Client: What is the target, and where does the binder sit on it?

Consultant: It is a DUF3291 domain-containing protein from Nannocystis, possibly just one domain of it. The site combines a largely nonpolar helix face, a neighbouring strand and a loop with acidic residues. Structures and outcomes here are all model predictions, so experiments might show something different.

Client: These are the sequences.

Target: MPTRAIFSILSLLVACGSQDSDSTTTNAEEPSVAELAACDEHDLEVIPFMGPAFDDNGALLAPLPVPHIVATTAGWHTPENRDAVVSHNTPPMMDVFTHDGLLGASFAYSEACGSGRTVTLWRDEAARKKFVFGEVHSAAIRNGLKYTSGWETTHWTESTATEPPSWDAVKVRLATVRRE

Starting minibinder: EKISKKDPRFLALLGSLLSFLISVIPTKESKEIFERLVKLIRKAVRHVDKEDLEKIEKEFEEVKNE

Computed backbone of the complex, before any changes:
């Protein structure tokens, strides 16, 4: 029964499609998501796309189906909470690769900003919802969200592109959900 | 021959690969190891039978000893 903590830059980011819409600044000691997102992720480390749509070298086996669903999440944590965030987010990161309808996933982490990011590609909205509202993902939200300083998430239907989005495009799209 | 994606052996291997990948965050010194680990994870998540799992486990042990 020993459980090894799996430390993962992959783990922050499976809250896609389940959001509390009020990420607001509450006092001077708590940064807003806009302030967290302003950090320069100069040390961003990317784990490239992997999953059923990608071969062993990272090339697409075939053009992505059109339409497909793109989902992305970013989360931030203080240094004190890093291990807790990683621990609670690791199970859904493993679980996502067990879901029918996943096309692929890519992850990114910045030690400098305490940020983790995910992009997941889904055949359809039903597949995405099954993962997001599944028990593994729901448990991670219930148990781990309190250790984050802030987070943001979005998803969309990609109706034309047959290749995965770049991380730059993902960050731009995710920024549109900020109210601040 | 084929293994369920919920099989405990598959999940344990995937978890170990991901954990090790994270510990070898890409730097000048570890890029080769990172790329090999990404390749192993790609093999594991695309589809797995028992023979594939055993082969991936053996390759992972080689990577860990480097």
């Amino acid at each position: 029964m020993p459980t090894r903590a799996i430390f993962s830059i992959l783990s922050l980011l499976v809250a896609c499609g389940s959001q509390d819409s009020d990420s607001t600044t509450t006092n001077a000691e708590e940064p807003s998501v806009a302030e967290l997102a302003a950090c320069d992720e100069h040390d961003l480390e990317v784990i490239p796309f992997m999953g059923p749509a990608f071969d062993d070298n990272g090339a697409l086996l075939a053009p992505l189906p059109v339409p497909h669903i793109v989902a992305t999440t970013a989360g931030w944590h203080t240094p004190e909470n890093r291990d807790a965030v990683v621990s609670h987010n690791t199970p859904p990161m493993m679980d996502v690769f067990t879901h029918d309808g996943l096309l692929g996933a890519s992850f990114a982490y910045s030690e400098a900003c305490g940020s983790g990011r995910t992009v997941t590609l889904w055949r359809d909205e039903a597949a995405r919802k099954k993962f997001v509202f599944g028990e593994v993902h729901s448990a991670a939200i219930r148990n781990g969200l309190k250790y984050t300083s802030g987070w943001e998430t979005t998803h969309w239907t990609e109706s034309t592109a047959t290749e995965p989005p770049s991380w730059d495009a993902v960050k731009v799209r995710l920024a549109t959900v900020r109210r601040e | 021959e084929k293994i369920s994606k919920k099989d405990p052996r598959f999940l344990a291997l995937l978890g170990s690969l991901l954990s090790f990948l994270i510990s070898v965050i890409p730097t000048k010194e570890s890029k080769e190891i990172f790329e090999r680990l990404v390749k192993l994870i790609r093999k594991a998540v695309r589809h797995v039978d028992k023979e594939d799992l055993e082969k991936i486990e053996k390759e992972f042990e080689e990577v860990k000893n480097e």

How do they meet?

Consultant: The binder's first helix lays L14, L18 and I22 against the target's M93, M94 and F97, while binder L21 and F34 cover target I47. The second helix follows the target's loop, with binder R42 hydrogen-bonding to the backbone of target F49, and binder R46 forming a salt bridge with target D56. Every edit is to the binder, and each step is compared with the current lead, initially this design.

Client: What does V38Y/K39R do in the second helix?

Consultant: The predicted effect is negative. Binder V38 rests against target P48, and K39 hydrogen-bonds to target N57. Tyrosine may be too bulky for valine's place, but the variant has no reliable pose to check that against.

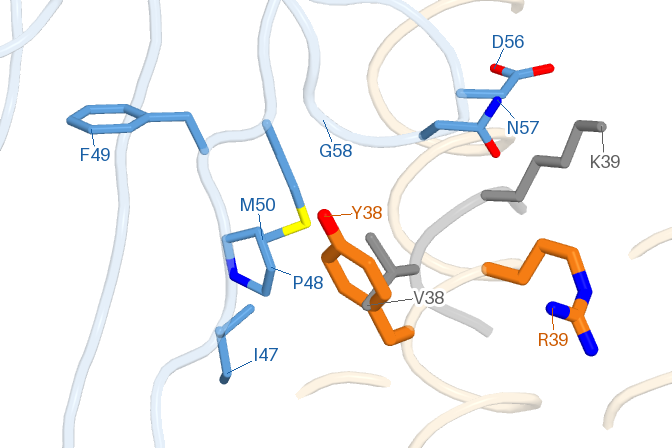
V38Y/K39R near target P48, D56 and N57, with old side chains gray, new ones orange and target residues blue. Each close-up shows one of several predicted models, with close polar atoms joined by dashes; the text follows the consensus of the predictions, so the two can differ.

Client: And L14W/I22K/K39H?

Consultant: Predicted affinity is far lower. Binder L14 normally meets target M94 and F97, and I22 meets target F7 and M93. The new arrangement is uncertain, though a large ring and a charge could both disturb that oily surface.

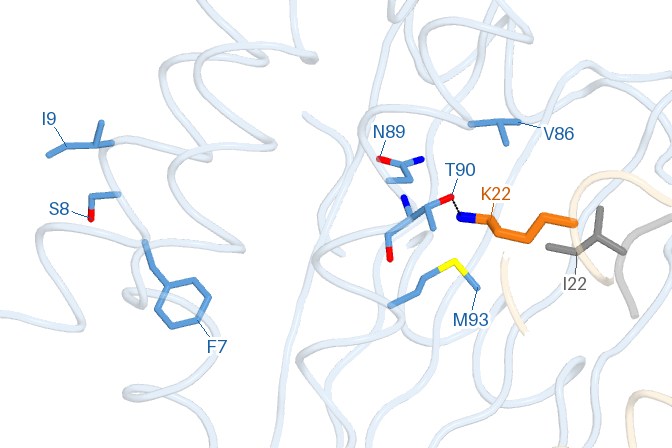
I22K with target F7, V86 and M93.

Client: How about L11A/I22F, both in the first helix?

Consultant: The modelled interaction gets weaker. Binder L11 only grazes target M94 and T98, so the rigid ring replacing I22 beside target M93 is a plausible culprit. With paired edits and no dependable pose, that remains a guess.

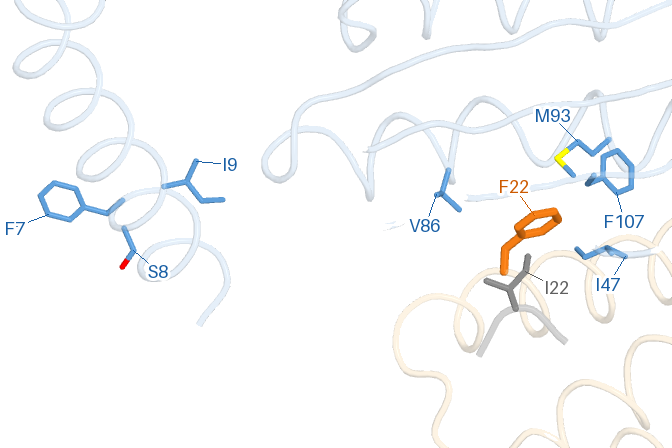
I22F among target F7, V86 and M93.

Client: What happens with F34W/K39Q?

Consultant: That is predicted to impair binding. Binder F34 covers target I47 and P48, where tryptophan may not fit, and glutamine removes K39's positive charge beside target D56. Where the new side chains settle is unresolved.

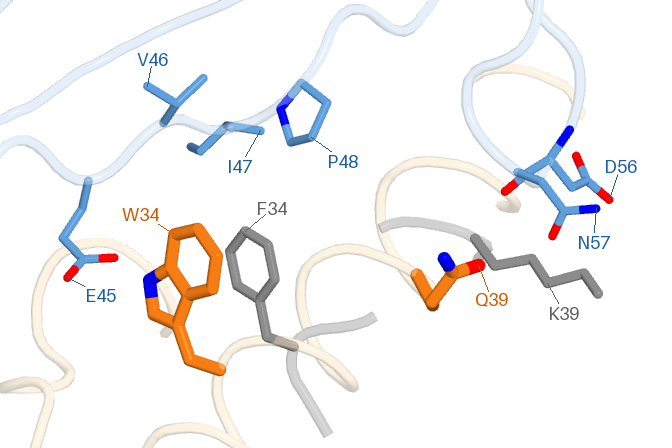
F34W/K39Q with target I47, P48, D56 and N57.

Client: What about K5H/K43H/R46H?

Consultant: Predicted affinity decreases. Binder K5 touches target T98, while K43 and R46 flank target D56. Histidine is shorter and mostly neutral, so it probably replaces the salt bridge poorly, although no trustworthy pose emerges.

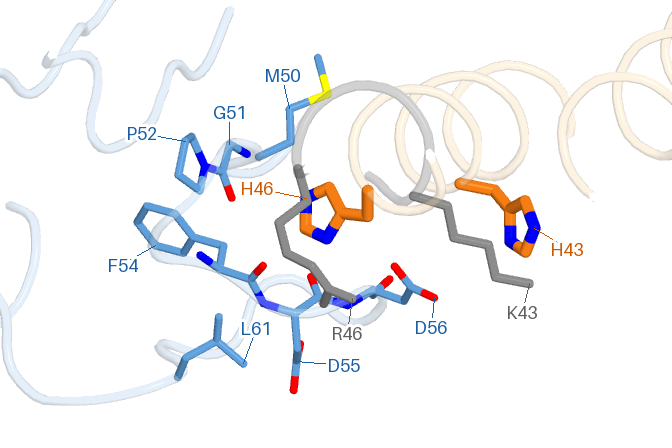
R46H and K43H by target P52, D55 and D56.

Client: How does L18K/S19Y/F34Y fare?

Consultant: The modelled interaction gets much weaker. Binder L18 lies against target M93 and M94, S19 brushes target F7, and F34 covers target I47. Burying lysine among methionines should be costly, but the pose is too uncertain to separate that from the tyrosines' effects.

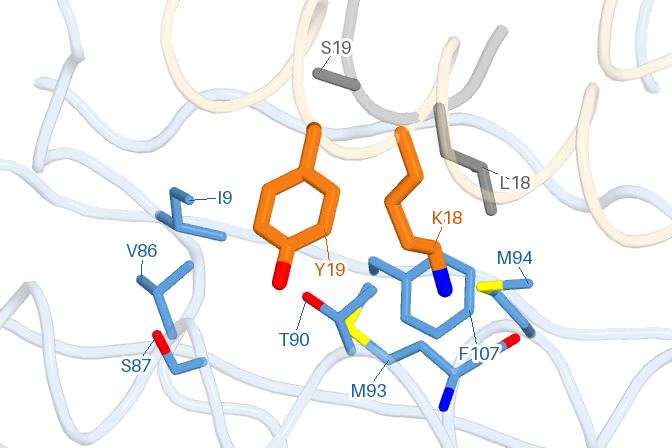
L18K/S19Y near target T90, M93 and M94.

Client: Take L11H/I41Y next.

Consultant: Its predicted effect is negative. Binder L11 is peripheral, whereas I41 makes a nonpolar contact with target M50. Both replacements bring rings with polar groups, which may suit these surfaces less well; the variant cannot be placed with confidence.

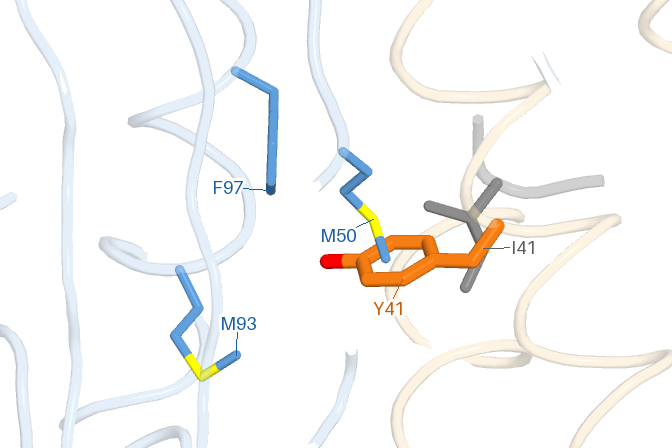
I41Y beside target M50, M93 and F97.

Client: And L14H/F34Y?

Consultant: Predicted affinity is lower. Binder L14 contacts target M94 and F97, and F34 contacts target I47 and P48. No convincing pose results, but each edit adds polarity where a hydrogen-bond partner may be hard to find.

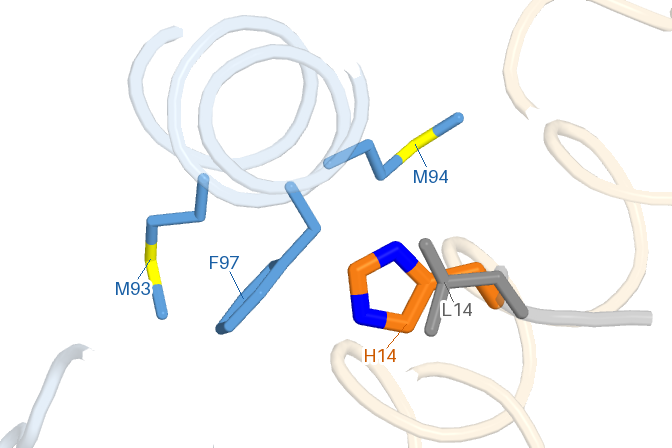
L14H with target M93, M94 and F97.

Client: What does P26L/K50V/L53I do?

Consultant: It is predicted to improve binding, and becomes the current lead. Binder P26, in the first helix, has no lasting target contact, but leucine there reaches target R82 and Y109. Binder K28 also gains a salt bridge with target E111, and R42 picks up target P48, while R46 leaves target P52. Leucine probably extends the interface by covering the aromatic ring and arginine's hydrocarbon stem. Binder positions 50 and 53 make no steady contact, though their edits could contribute indirectly.

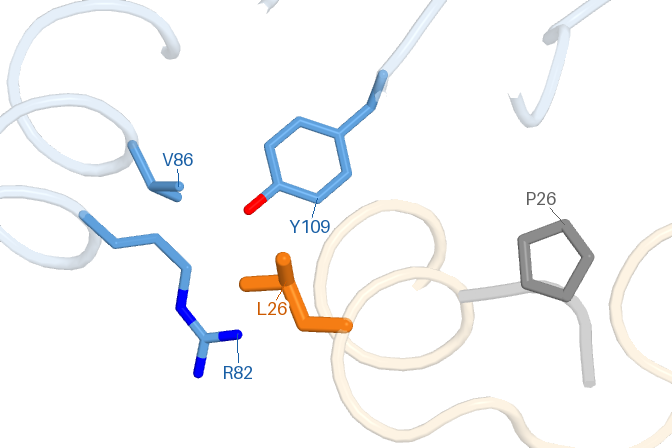
P26L with target R82, V86 and Y109, the old binder laid onto the new pose.

Client: From that lead, how about K5Q/L14M/L21W?

Consultant: Predicted affinity decreases sharply. The edits alter the binder's contacts with target T98, the M94 and F97 patch, and I47, respectively. Tryptophan could crowd the space L21 fills against the strand, but there is no reliable pose to confirm it.

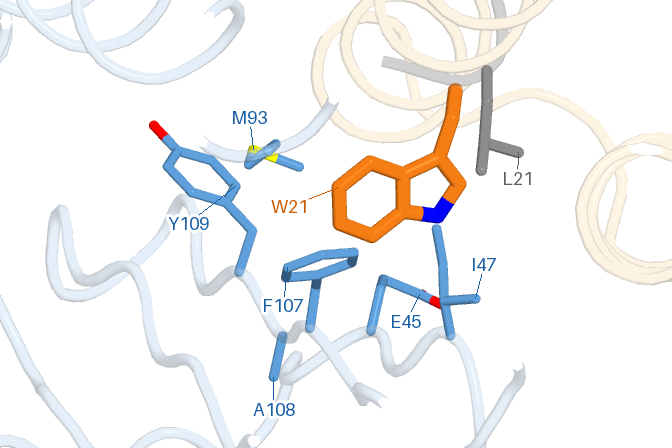
L21W near target E45, I47 and Y109.

Client: What about L26P/F34V/K43L?

Consultant: The predicted effect is strongly negative. Proline only skims target R82 and Y109, and valine loses F34's hold on target I47. Binder L43 still touches target D56, but without a complementary charge. The binder's K28 salt bridge and R42 contact with target P48 also disappear. This fits a useful role for L26, although the loss cannot be assigned to one edit.

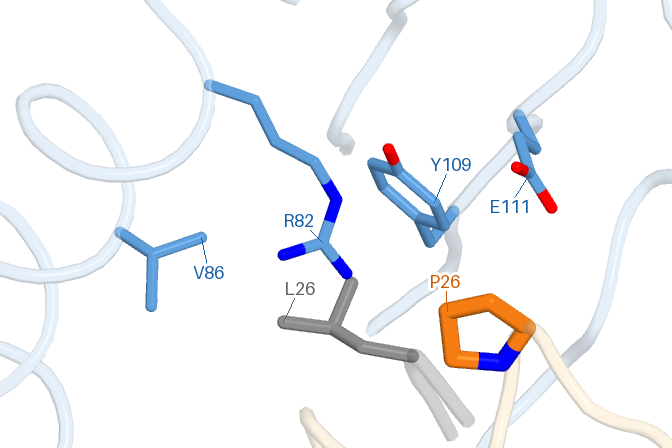
L26P with target R82, Y109 and E111.

Client: And K28Q/R42S/K43S?

Consultant: The modelled interaction gets weaker. Glutamine gives up the salt bridge with target E111. Binder R42 reaches target P48, M50, D56, G58 and the F49 backbone, whereas serine keeps only D56, which binder S43 hardly reaches. Binder V45 also loses target G51, though R46 regains target P52. Long, positive side chains seem better suited to these acidic loops.

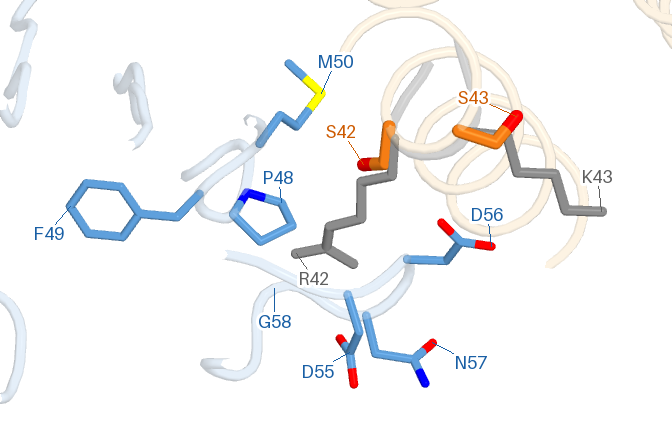
R42S/K43S along target P48, F49, M50 and D56.

Client: How does I22L/K39R/V45A turn out?

Consultant: Predicted affinity is lower. Binder L22 still meets target M93, R39 preserves the hydrogen bond to target N57, and R46 recovers target P52. Alanine at binder position 45 keeps target F97 but loses G51. Poorer filling there may matter, but such modest contact changes explain little.

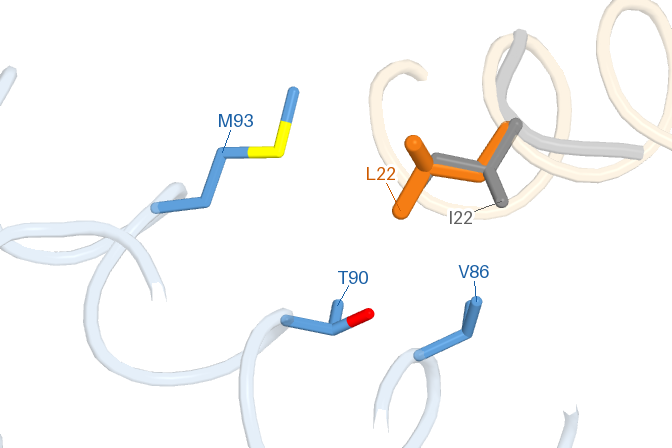
I22L beside target V86, T90 and M93.

Client: What comes of F10L/L21F/R46E?

Consultant: It is predicted to impair binding severely. Binder F10 scarcely reaches target T98, and L21 sits against target I47. Binder R46 pairs with target D56, touches D55 and hydrogen-bonds to the F54 backbone. Glutamate would face like charges there, so repulsion is plausible, though the pose is unresolved and the other edits may contribute.

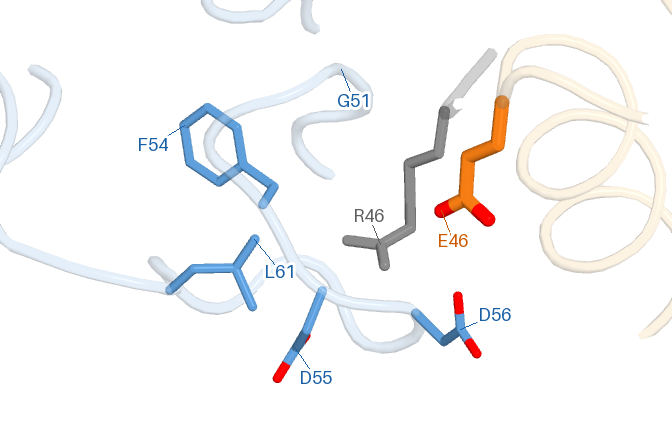
R46E with target F54, D55 and D56.

Client: And F20Y/E35D?

Consultant: Predicted affinity increases, so both edits carry into the current lead. Binder position 20, in the first helix, and position 35, in the second, have no steady target contact before or after. The contacts do not explain this gain.

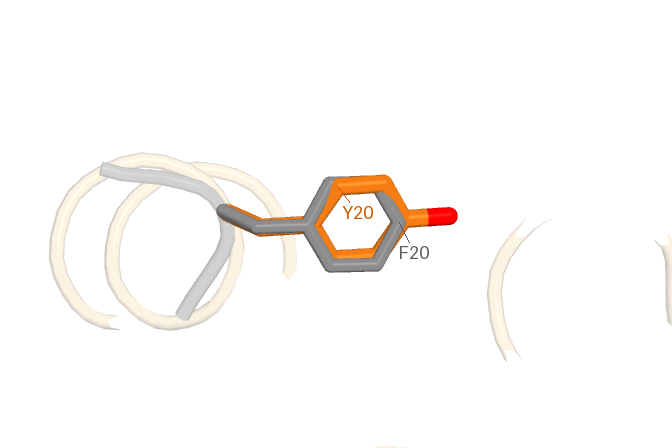
F20Y, with no target residue close enough to be drawn.

Client: What does G15A/I22L/F34Y do?

Consultant: Predicted affinity is much lower. Alanine makes fuller contact with target M94 than glycine does, and binder L22 retains target M93. Binder Y34 hydrogen-bonds to the backbone of target V46, but loses phenylalanine's contacts with target I47 and P48. That bond may be poor compensation for the nonpolar coverage, although either first-helix edit could also be responsible.

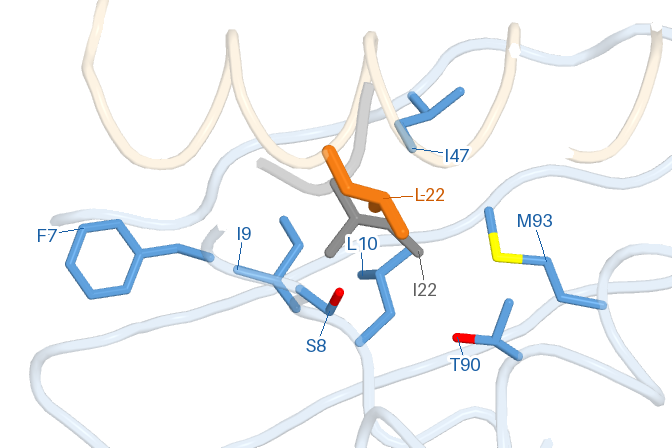
I22L near target F7, T90 and M93.

Client: How about S16A/A44L/V48E?

Consultant: The modelled interaction gets stronger, making this the current lead. None of these binder positions holds a target contact, before or after. Elsewhere, binder I22 gains target V86 and V45 gains target M50, while R46 loses its hydrogen bond to the target's F54 backbone. The helices may seat differently, perhaps helped by alanine's helical preference, but no edit can be credited alone.

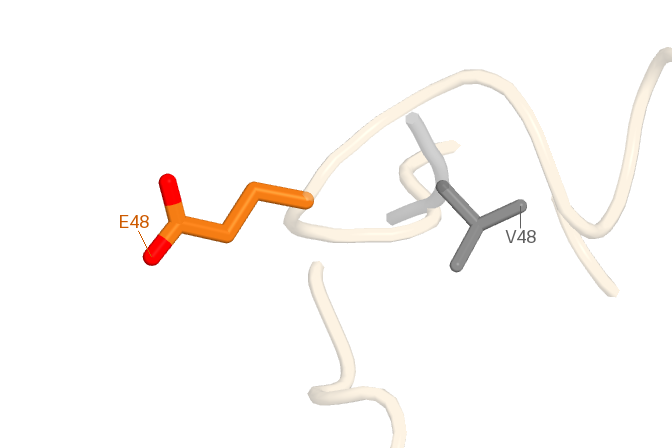
V48E, with the old binder laid onto the new pose and no target residue close enough to be drawn.

Client: And K6V/K39A/V45W?

Consultant: The predicted effect is heavily negative. Binder K6 only brushes target T98, but alanine cannot keep K39's hydrogen bond to target N57. Tryptophan may also overfill V45's place against target M50 and F97. Without a dependable pose, the cause stays open.

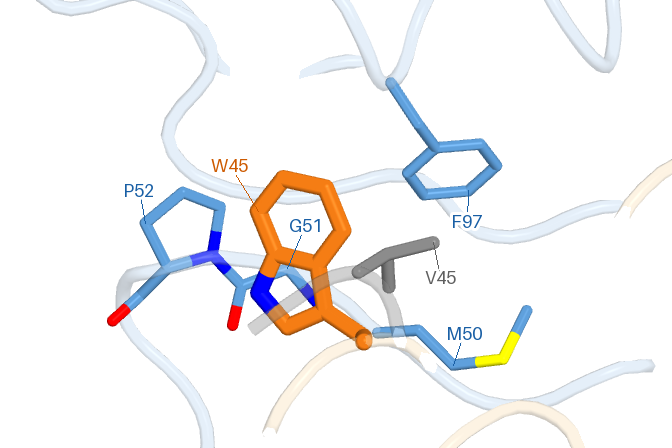
V45W among target M50, G51, P52 and F97.

Client: Which design is best overall?

Consultant: The one carrying S16A/F20Y/P26L/E35D/A44L/V48E/K50V/L53I. Its predicted affinity is far higher than the starting design's, and its interface is modelled with confidence.

Final minibinder: EKISKKDPRFLALLGALLSYLISVILTKESKEIFDRLVKLIRKLVRHEDVEDIEKIEKEFEEVKNE

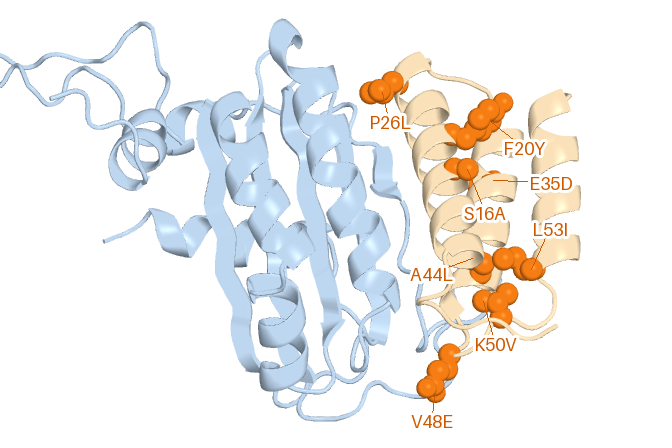
The whole final complex, target pale blue and binder pale orange, with side chains that differ from the start as orange spheres.

Client: So what does this target want from a binder?

Consultant: The predictions favor a nonpolar core with positive side chains at its edges. Binder L14, L18 and I22 cover the target helix around V86, M93, M94 and F97. Binder L21, I25 and F34 cover target I47, and L26 extends the surface to target R82 and Y109. In the second helix, compact, branched V38, I41 and V45 suit target P48, M50 and F97.

Along the target's acidic loop, they favor long, basic residues: binder K39 for target N57, R42 for the F49 and N57 backbone, and K43 and R46 for D56. They disfavor variants that put charge or polar rings in the core, swap its aliphatic residues for bulky aromatics, replace F34, shrink V45, or strip or reverse those positive charges. Since every step combines edits, these preferences are inferred from patterns, with no position tested alone.